# Fitting a helical minibinder to an aromatic surface

A site rich in tryptophan, phenylalanine and leucine poses a chemical problem: a binder must cover its oily surfaces while accommodating the charged and polar groups among them. Here the site belongs to a DUF924 family protein from Aeromonas, and the binder is a helical miniprotein of 92 residues.

Target sequence: MQPWQPLLDFWFGDDSGDAPRAARQAPLWWGKSRETDALLAHRFGELAQAAAEGELAHWAEVPVGRLALILPLEHAESREQQARSVALFEALAAELADGPARETFEGFADFARRHQVIIQRFGRFPHRNTILGRTSTPEEAEFLQQPGSGF

Starting binder sequence: SDSDLIFLLLLILIQIHYQSRIFRRYLKASDDPEEYEEVIKESDKIFKKIVENLIKILEAEENGEDDEERDEFIDEFFEYVQELQRIFEEYQ

Folding the sequences together gives this model.
Amino acid sequence: MQPWQPLLDFWFGDDSGDAPRAARQAPLWWGKSRETDALLAHRFGELAQAAAEGELAHWAEVPVGRLALILPLEHAESREQQARSVALFEALAAELADGPARETFEGFADFARRHQVIIQRFGRFPHRNTILGRTSTPEEAEFLQQPGSGF
Amino acid sequence: SDSDLIFLLLLILIQIHYQSRIFRRYLKASDDPEEYEEVIKESDKIFKKIVENLIKILEAEENGEDDEERDEFIDEFFEYVQELQRIFEEYQ
Repeated sequence: MQPWQPLLDFWFGDDSGDAPRAARQAPLWWGKSRETDALLAHRFGELAQAAAEGELAHWAEVPVGRLALILPLEHAESREQQARSVALFEALAAELADGPARETFEGFADFARRHQVIIQRFGRFPHRNTILGRTSTPEEAEFLQQPGSGF
Repeated sequence: SDSDLIFLLLLILIQIHYQSRIFRRYLKASDDPEEYEEVIKESDKIFKKIVENLIKILEAEENGEDDEERDEFIDEFFEYVQELQRIFEEYQ
């Protein structure tokens, strides 16, 4: 079993239920609740912390493992791990032939660079301050009034 | 291999879902959320089409269906992903 399989099983479900996969997973995929948002933030935040601590480094040994690392690294409140996220998206885009897949991952690399800019500026993601019990600085509070501050 | 392609598409979906949830949160927090409600509904519809096409690709792989039908679903998958990325860029 590949180490990223539990993340894919979480997102896409397995064959254990009687209902079609789309019906079983619909609350996760299309849910609009604060509970769903918190679950996703928590699940990806744990992976980002694990990747930052080097626990998922072996995922990067294969192309598919590199893809699975990208999302946890985007959540990391670490300048080093943000640089790794940007580098992985850029490398993946460069490995793909010209076409829709490369264009898609070039867009993902741009999104990752926007995460990096925020960490370079504040050292953390200000939009997480409330859920993490952190007091925003005046600069962060002003930033949070801007479009795109929560990504 | 076909297995590598399927995993690539799965990870694209995960990333686009992450961006879609951030996009919805951002627009709902705006000063005029009613102005953006139609855009949110459109982005949700496009995301559902992305998921539907990925499911069809997975089913075609499991059933051994011919490559032409699978490739059509792959083309549609990328068309919808790129449309959603364009919407995200427009409203950031």

All structures and binding outcomes here are computational predictions, and none comes from an assay.

Each variant mutates the reference, meaning the best binder so far, and is compared with it. At the start, binder helix 1 supplies most of the interface, with helix 2 against target Trp29 and Trp30 and helix 3 against target Pro100 and Thr104.

## Helices 1 and 3 near target Phe111 and Pro100

What do Gln19Arg and Phe78His do together? Predicted binding is essentially unchanged, so the starting design remains the reference. Binder Gln19 lies against target Phe108 and Phe111, whereas arginine keeps only Phe111 and brings its positive charge near target Arg114. Histidine, like the phenylalanine it replaces, covers target Pro100 and Ala101. Elsewhere, binder Tyr18 loses its hydrogen bond to target His115 while binder Tyr26 gains packing, so the changes may offset one another.

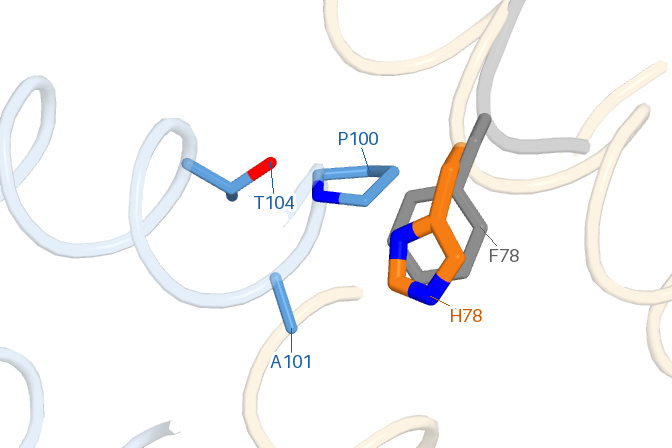
Phe78His beside target Pro100, Ala101 and Thr104, with the old side chain gray, the new one orange and target residues blue. Each close-up shows one of several predicted models, with close polar atoms joined by dashes; the text follows the consensus of the predictions, so the two can differ.

How does the pair Ile22Val and Gln82Ala fare? Predicted binding is greatly improved, and this variant becomes the reference. Valine preserves the packing against target Phe111 and Phe151. Alanine gives up glutamine's hydrogen bonds to target Glu103 and the Pro100 backbone, and simply rests against both residues. The binder shifts, and its Tyr18 now reaches target Phe151. Smaller side chains may let the helices settle more comfortably, though neither mutation can be credited alone.

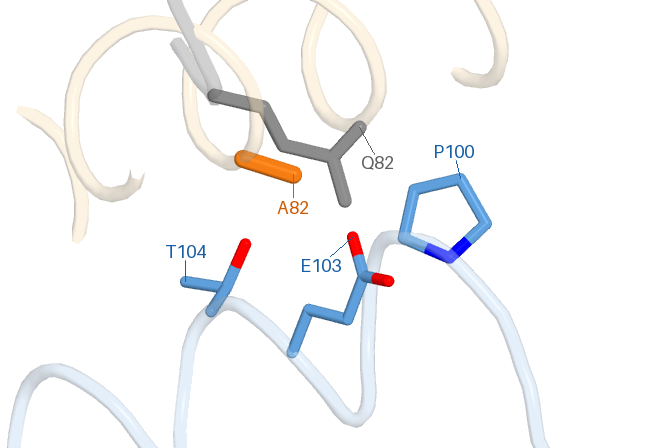
Gln82Ala with target Pro100, Glu103 and Thr104.

## Helix 2 and the binding face of helix 1

What follows from Val51Ala and Glu62Tyr, both in helix 2? The calculation strongly disfavors them. Alanine loses valine's packing against target Trp29 and Trp30, and tyrosine loses glutamate's salt bridge to target Arg21. Neither finds a lasting new partner, so the cost could be hydrophobic, electrostatic or both.

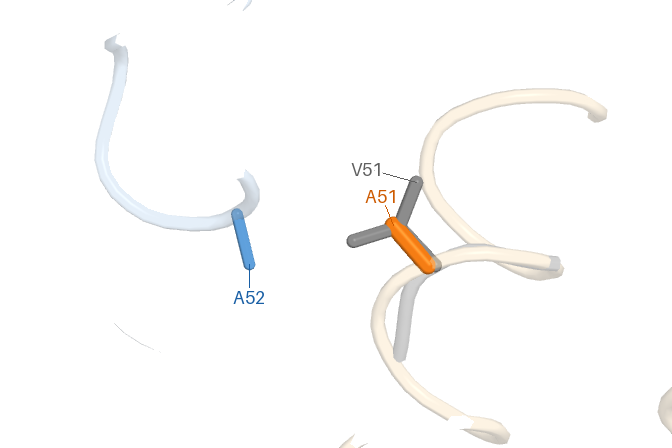
Val51Ala with target Ala52, the old binder superimposed on the new pose.

How do Asp4Ser, Phe7Leu and Leu11Tyr affect the design? Predicted binding is sharply reduced. Near the start of helix 1, serine only grazes target Val64, where aspartate had packed, and binder Leu7 exchanges target Leu8 for Trp59. Binder Tyr11 keeps target Leu67, Ala68 and Leu71 and adds Phe44. Placing a hydroxyl in such oily surroundings may cost more than the added packing returns.

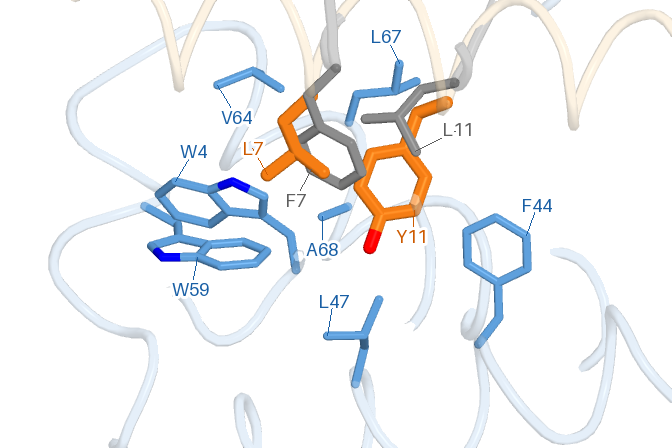
Leu11Tyr and Phe7Leu among target Trp4, Phe44, Trp59, Val64 and Leu67.

What if Phe7Leu comes with Tyr18Thr instead? This variant is inferior by the score. Binder Leu7 again loses target Leu8. Binder Tyr18 spans target His75, Phe111, His115 and Phe151 and hydrogen-bonds to His115, but the short threonine reaches only Phe111. The pose also moves, and removing either aromatic ring could account for the decline.

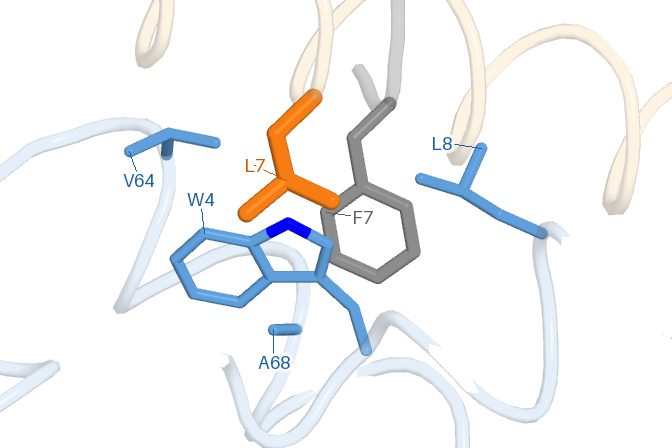
Phe7Leu beside target Trp4, Leu8, Val64 and Ala68.

Where do Lys48Gly, Leu58Val and Arg86Lys leave the design? Predicted binding stays about level, and the reference is kept. In helix 2, glycine gives up lysine's contact with target Trp30, while valine retains target Phe12 but loses Arg21. In helix 3, lysine preserves arginine's salt bridge to target Glu103. The lost packing may be dispensable, or balanced by new contacts at the start of helix 1.

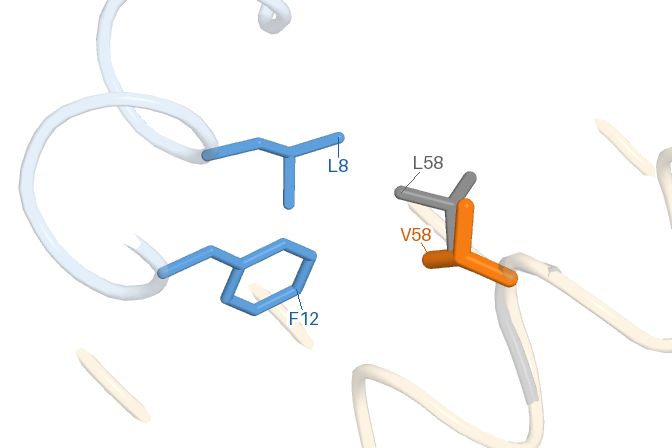
Leu58Val near target Leu8 and Phe12, with the old binder overlaid on the new pose.

## The flanks at target Trp29 and Phe105

What is the effect of Val51Thr, Phe78Trp and Phe88Gln? The calculation favors this variant, and all three mutations enter the reference. Threonine, branched like valine, maintains the packing against target Trp29 and Trp30. Binder Trp78 keeps target Pro100, Ala101 and Thr104, and its larger ring extends to Phe105. Binder position 88 makes no persistent contact before or after. Broader aromatic coverage is a plausible explanation, but no variant isolates it.

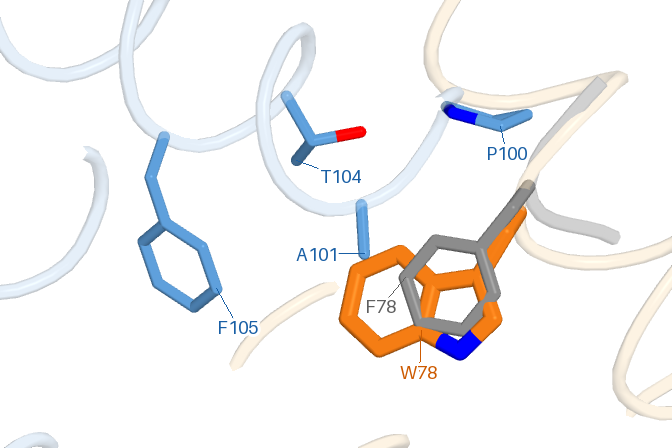
Phe78Trp against target Pro100, Ala101, Thr104 and Phe105.

## The middle of helix 1 and the surrounding rim

What happens with Gln15His and His17Gln? Predicted binding is reduced. Binder His15 retains glutamine's hydrogen bond to target Glu74 and its packing against Leu71 and Phe108, and adds Phe111. Binder position 17 only brushes the target with either side chain. Apart from binder Leu10 losing target Leu8, the contacts offer little explanation.

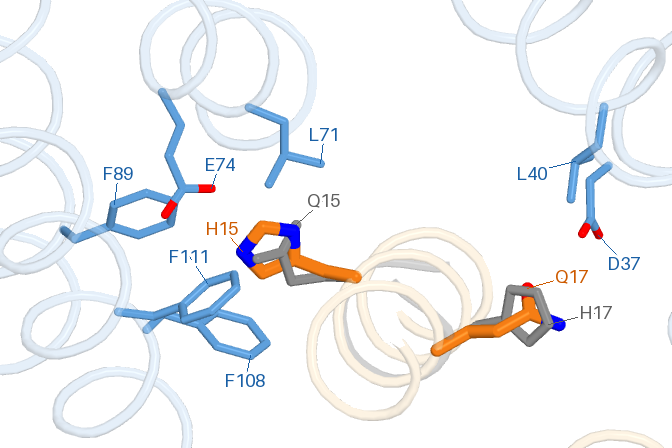
Gln15His and His17Gln with target Leu40, Leu71, Glu74, Phe108 and Phe111.

And if Gln15His and His17Gln are joined by Tyr18Glu? Predicted binding is about the same as for the reference, which stays in place. The binder repositions, and its His15 trades target Glu74 for a hydrogen bond to the target Leu67 backbone. Binder Gln17 now hydrogen-bonds to target Trp11, and binder Glu18 replaces tyrosine's broad ring contacts with packing against target Trp11 and a hydrogen bond to His75. Glutamate thus appears to offset the other two mutations, perhaps by allowing a different polar network.

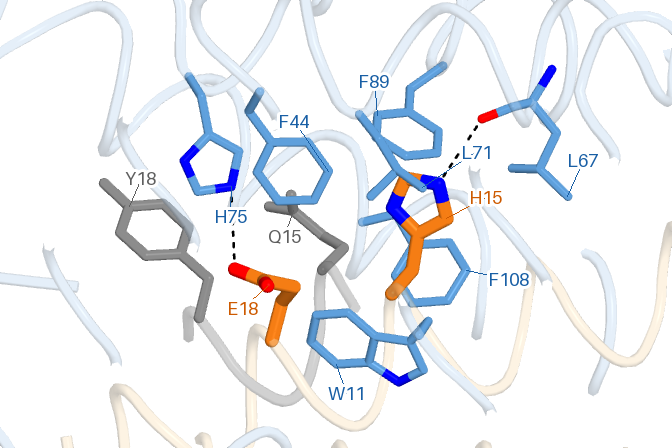
Gln15His and Tyr18Glu among target Trp11, Leu67, Leu71, His75 and Phe89.

How does the calculation treat Leu13Ile with Glu62Met? It strongly disfavors the pair. Binder position 13 touches target Trp11 either way. Methionine removes a negative charge near target Asp15, but also the salt bridge to target Arg21. Both replacements of binder Glu62 so far accompany large setbacks, suggesting that the bridge matters in this pose, although each comes with another mutation.

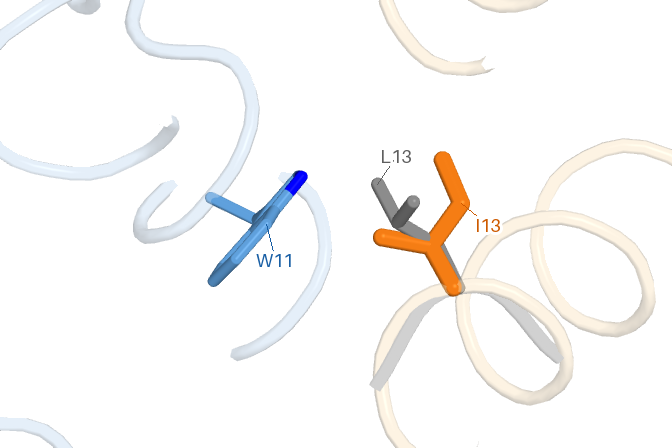
Leu13Ile next to target Trp11.

What do His17Gln and Ser30Thr bring? They leave predicted binding practically unchanged and are not carried forward. Glutamine skims target Leu28, Trp29 and Leu40, much as histidine skims Gly31, Asp37 and Leu40. In the binder's loop, Thr30 just reaches target Pro147, where serine has no stable contact. Such marginal contacts are consistent with little effect.

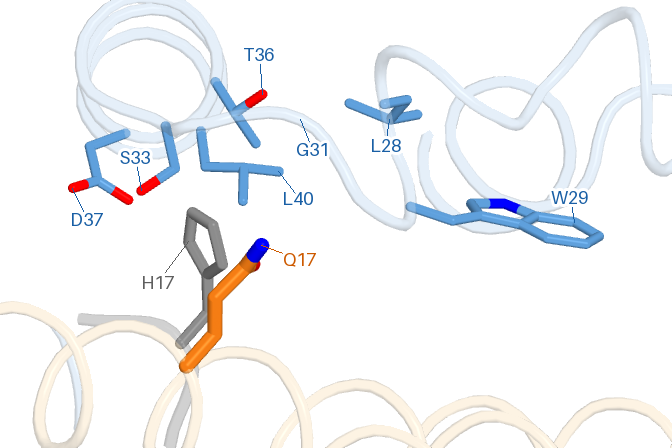
His17Gln near target Leu28, Trp29, Gly31, Asp37 and Leu40.

How do Asp4Met, Tyr18Val and Gln85Leu compare with the reference? The variant is far inferior by the score. Methionine keeps aspartate's contacts with target Trp4 and Val64. Valine retains only target Phe111 from tyrosine's aromatic cluster and cannot hydrogen-bond to His115. In helix 3, leucine lies against target Thr104 and Phe108 but loses glutamine's hydrogen bond to the Thr104 backbone. Hydrophobic side chains seem poor substitutes for these polar interactions.

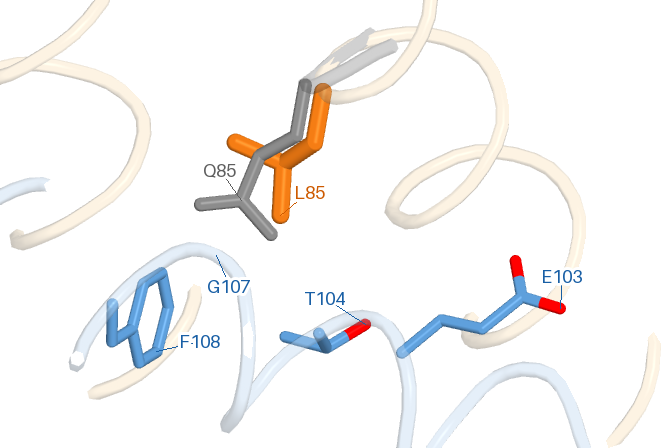
Gln85Leu beside target Glu103, Thr104, Gly107 and Phe108.

What results from Leu54Ala, Glu79Gln and Gln92Arg? Predicted binding is greatly reduced. Alanine still touches target Phe12, though with less hydrophobic surface to offer, and binder position 79 stays against target Pro100. At the binder's end, arginine replaces a hydrogen bond to target Arg114 with a close approach of like charges. Repulsion may contribute, as may the loss of salt bridges to target Lys32 and Arg21 from binder Asp44 and Glu59.

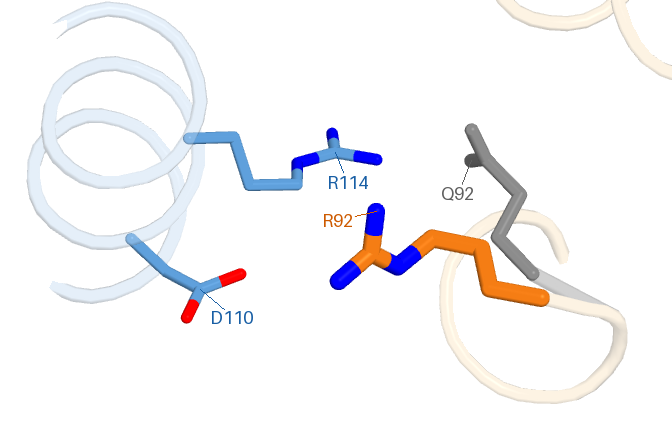
Gln92Arg with target Asp110 and Arg114.

## Helix 1 along target Leu67 and Phe108

How do Leu11Phe and Leu13Ile perform? The calculation disfavors them. Despite its size, phenylalanine keeps only target Leu67 and Leu71, losing leucine's contacts with Phe44 and Ala68. Binder Ile13 parts from target Trp11, and binder Phe7 also loses packing. The rigid ring may fit poorly here and disturb its neighbors.

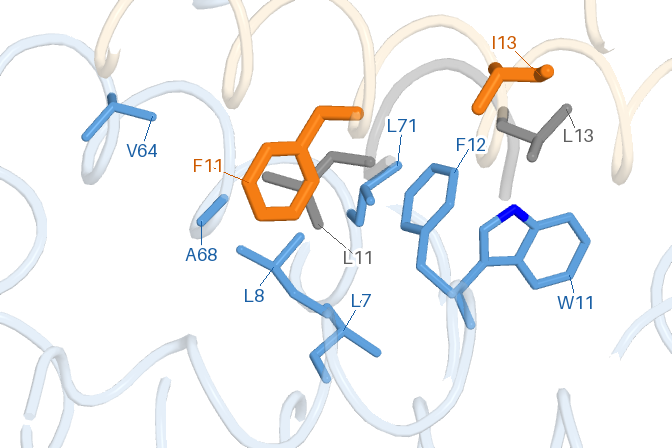
Leu11Phe and Leu13Ile among target Trp11, Phe12, Ala68 and Leu71.

What comes of Ile12Ser, His17Gln and Gln19Met? This variant is superior by the score and becomes the reference. Serine keeps target Phe108 but gives up isoleucine's contacts with Leu67 and Phe105. Binder Gln17, unlike the loosely placed histidine, settles against target Trp11 and Trp29 and hydrogen-bonds to the Trp29 backbone. Methionine offers target Phe108 and Phe111 a less polar partner than glutamine. The pose shifts, bringing binder Asp4 into a salt bridge with target Arg66. Since earlier variants with His17Gln show no gain, the benefit probably depends on the other mutations or on the combination.

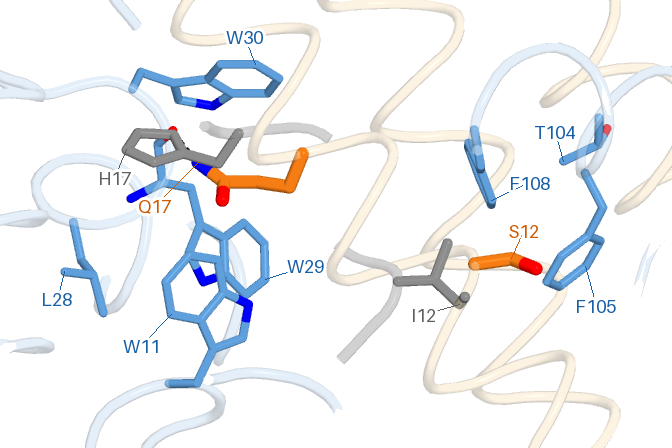
His17Gln and Ile12Ser with target Trp11, Trp29, Phe105 and Phe108.

What changes with Phe7Trp, Leu11Ile and Thr51Glu? Predicted binding is reduced, so the reference stands. Tryptophan gains target Val64 but loses Arg66, Ile70 and Leu92, while isoleucine trades target Phe89 for Ile70 and Leu92. Binder Glu51 leaves target Trp29 for Ala22, perhaps because a carboxylate suits that aromatic surface poorly. The salt bridge from binder Asp4 and the hydrogen bond to the target Trp29 backbone also disappear.

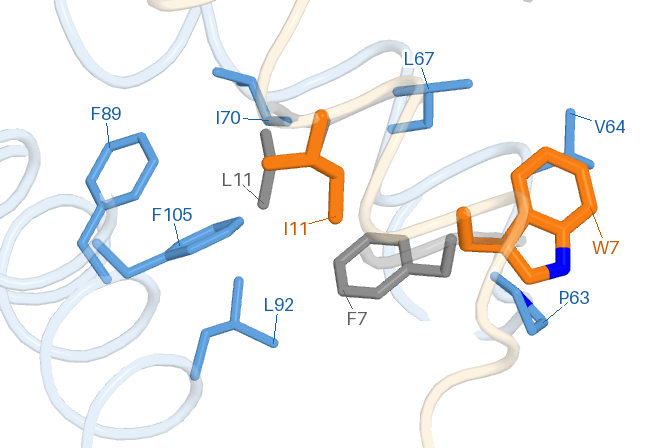
Leu11Ile and Phe7Trp among target Pro63, Val64, Leu67, Ile70, Phe89 and Leu92.

## The interface as a whole

The best design carries Ile12Ser, His17Gln, Gln19Met, Ile22Val, Val51Thr, Phe78Trp, Gln82Ala and Phe88Gln. Its predicted binding is greatly improved over the start, and its interface is modelled with confidence.

Final binder sequence: SDSDLIFLLLLSLIQIQYMSRVFRRYLKASDDPEEYEEVIKESDKIFKKITENLIKILEAEENGEDDEERDEFIDEFWEYVAELQRIQEEYQ

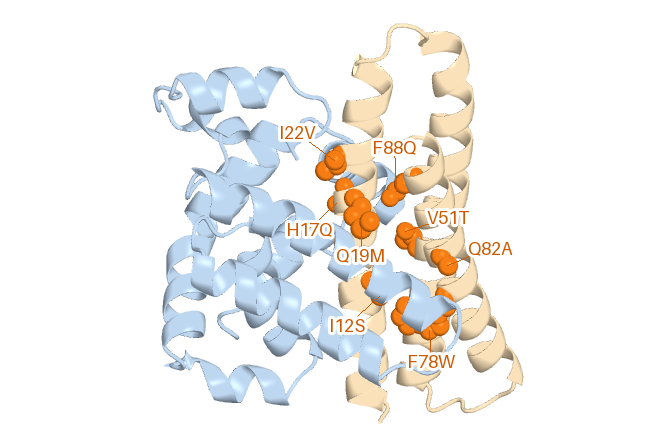
The final complex, with the target pale blue, the binder pale orange and side chains that differ from the start as orange spheres.

The predictions favor a first helix with well-fitted hydrophobic side chains: binder Phe7 and Leu11 around target Leu67, binder Ile14 against target Trp11 and Phe12, and binder Met19 and Val22 against target Phe111. Hydrogen bonds lie among these, from binder Gln15, Gln17 and Tyr18 to target Glu74, the Trp29 backbone and His115, respectively.

On the binder's flanking helices, they favor an uncharged, branched residue at 51, a broad aromatic at 78, a small residue at 82 and a hydrogen-bonding glutamine at 85. These preferences are inferred from grouped mutations.

The calculations argue against aromatic rings at binder position 11, leucine or tryptophan at 7, valine or threonine at 18, and a positive charge at 92. Glutamate at 18 is tolerated in one rearranged pose. They also suggest caution in replacing binder Glu62, although its salt bridge is not among the final contacts. Because the pose can move, each preference is worth rechecking whenever neighboring side chains change.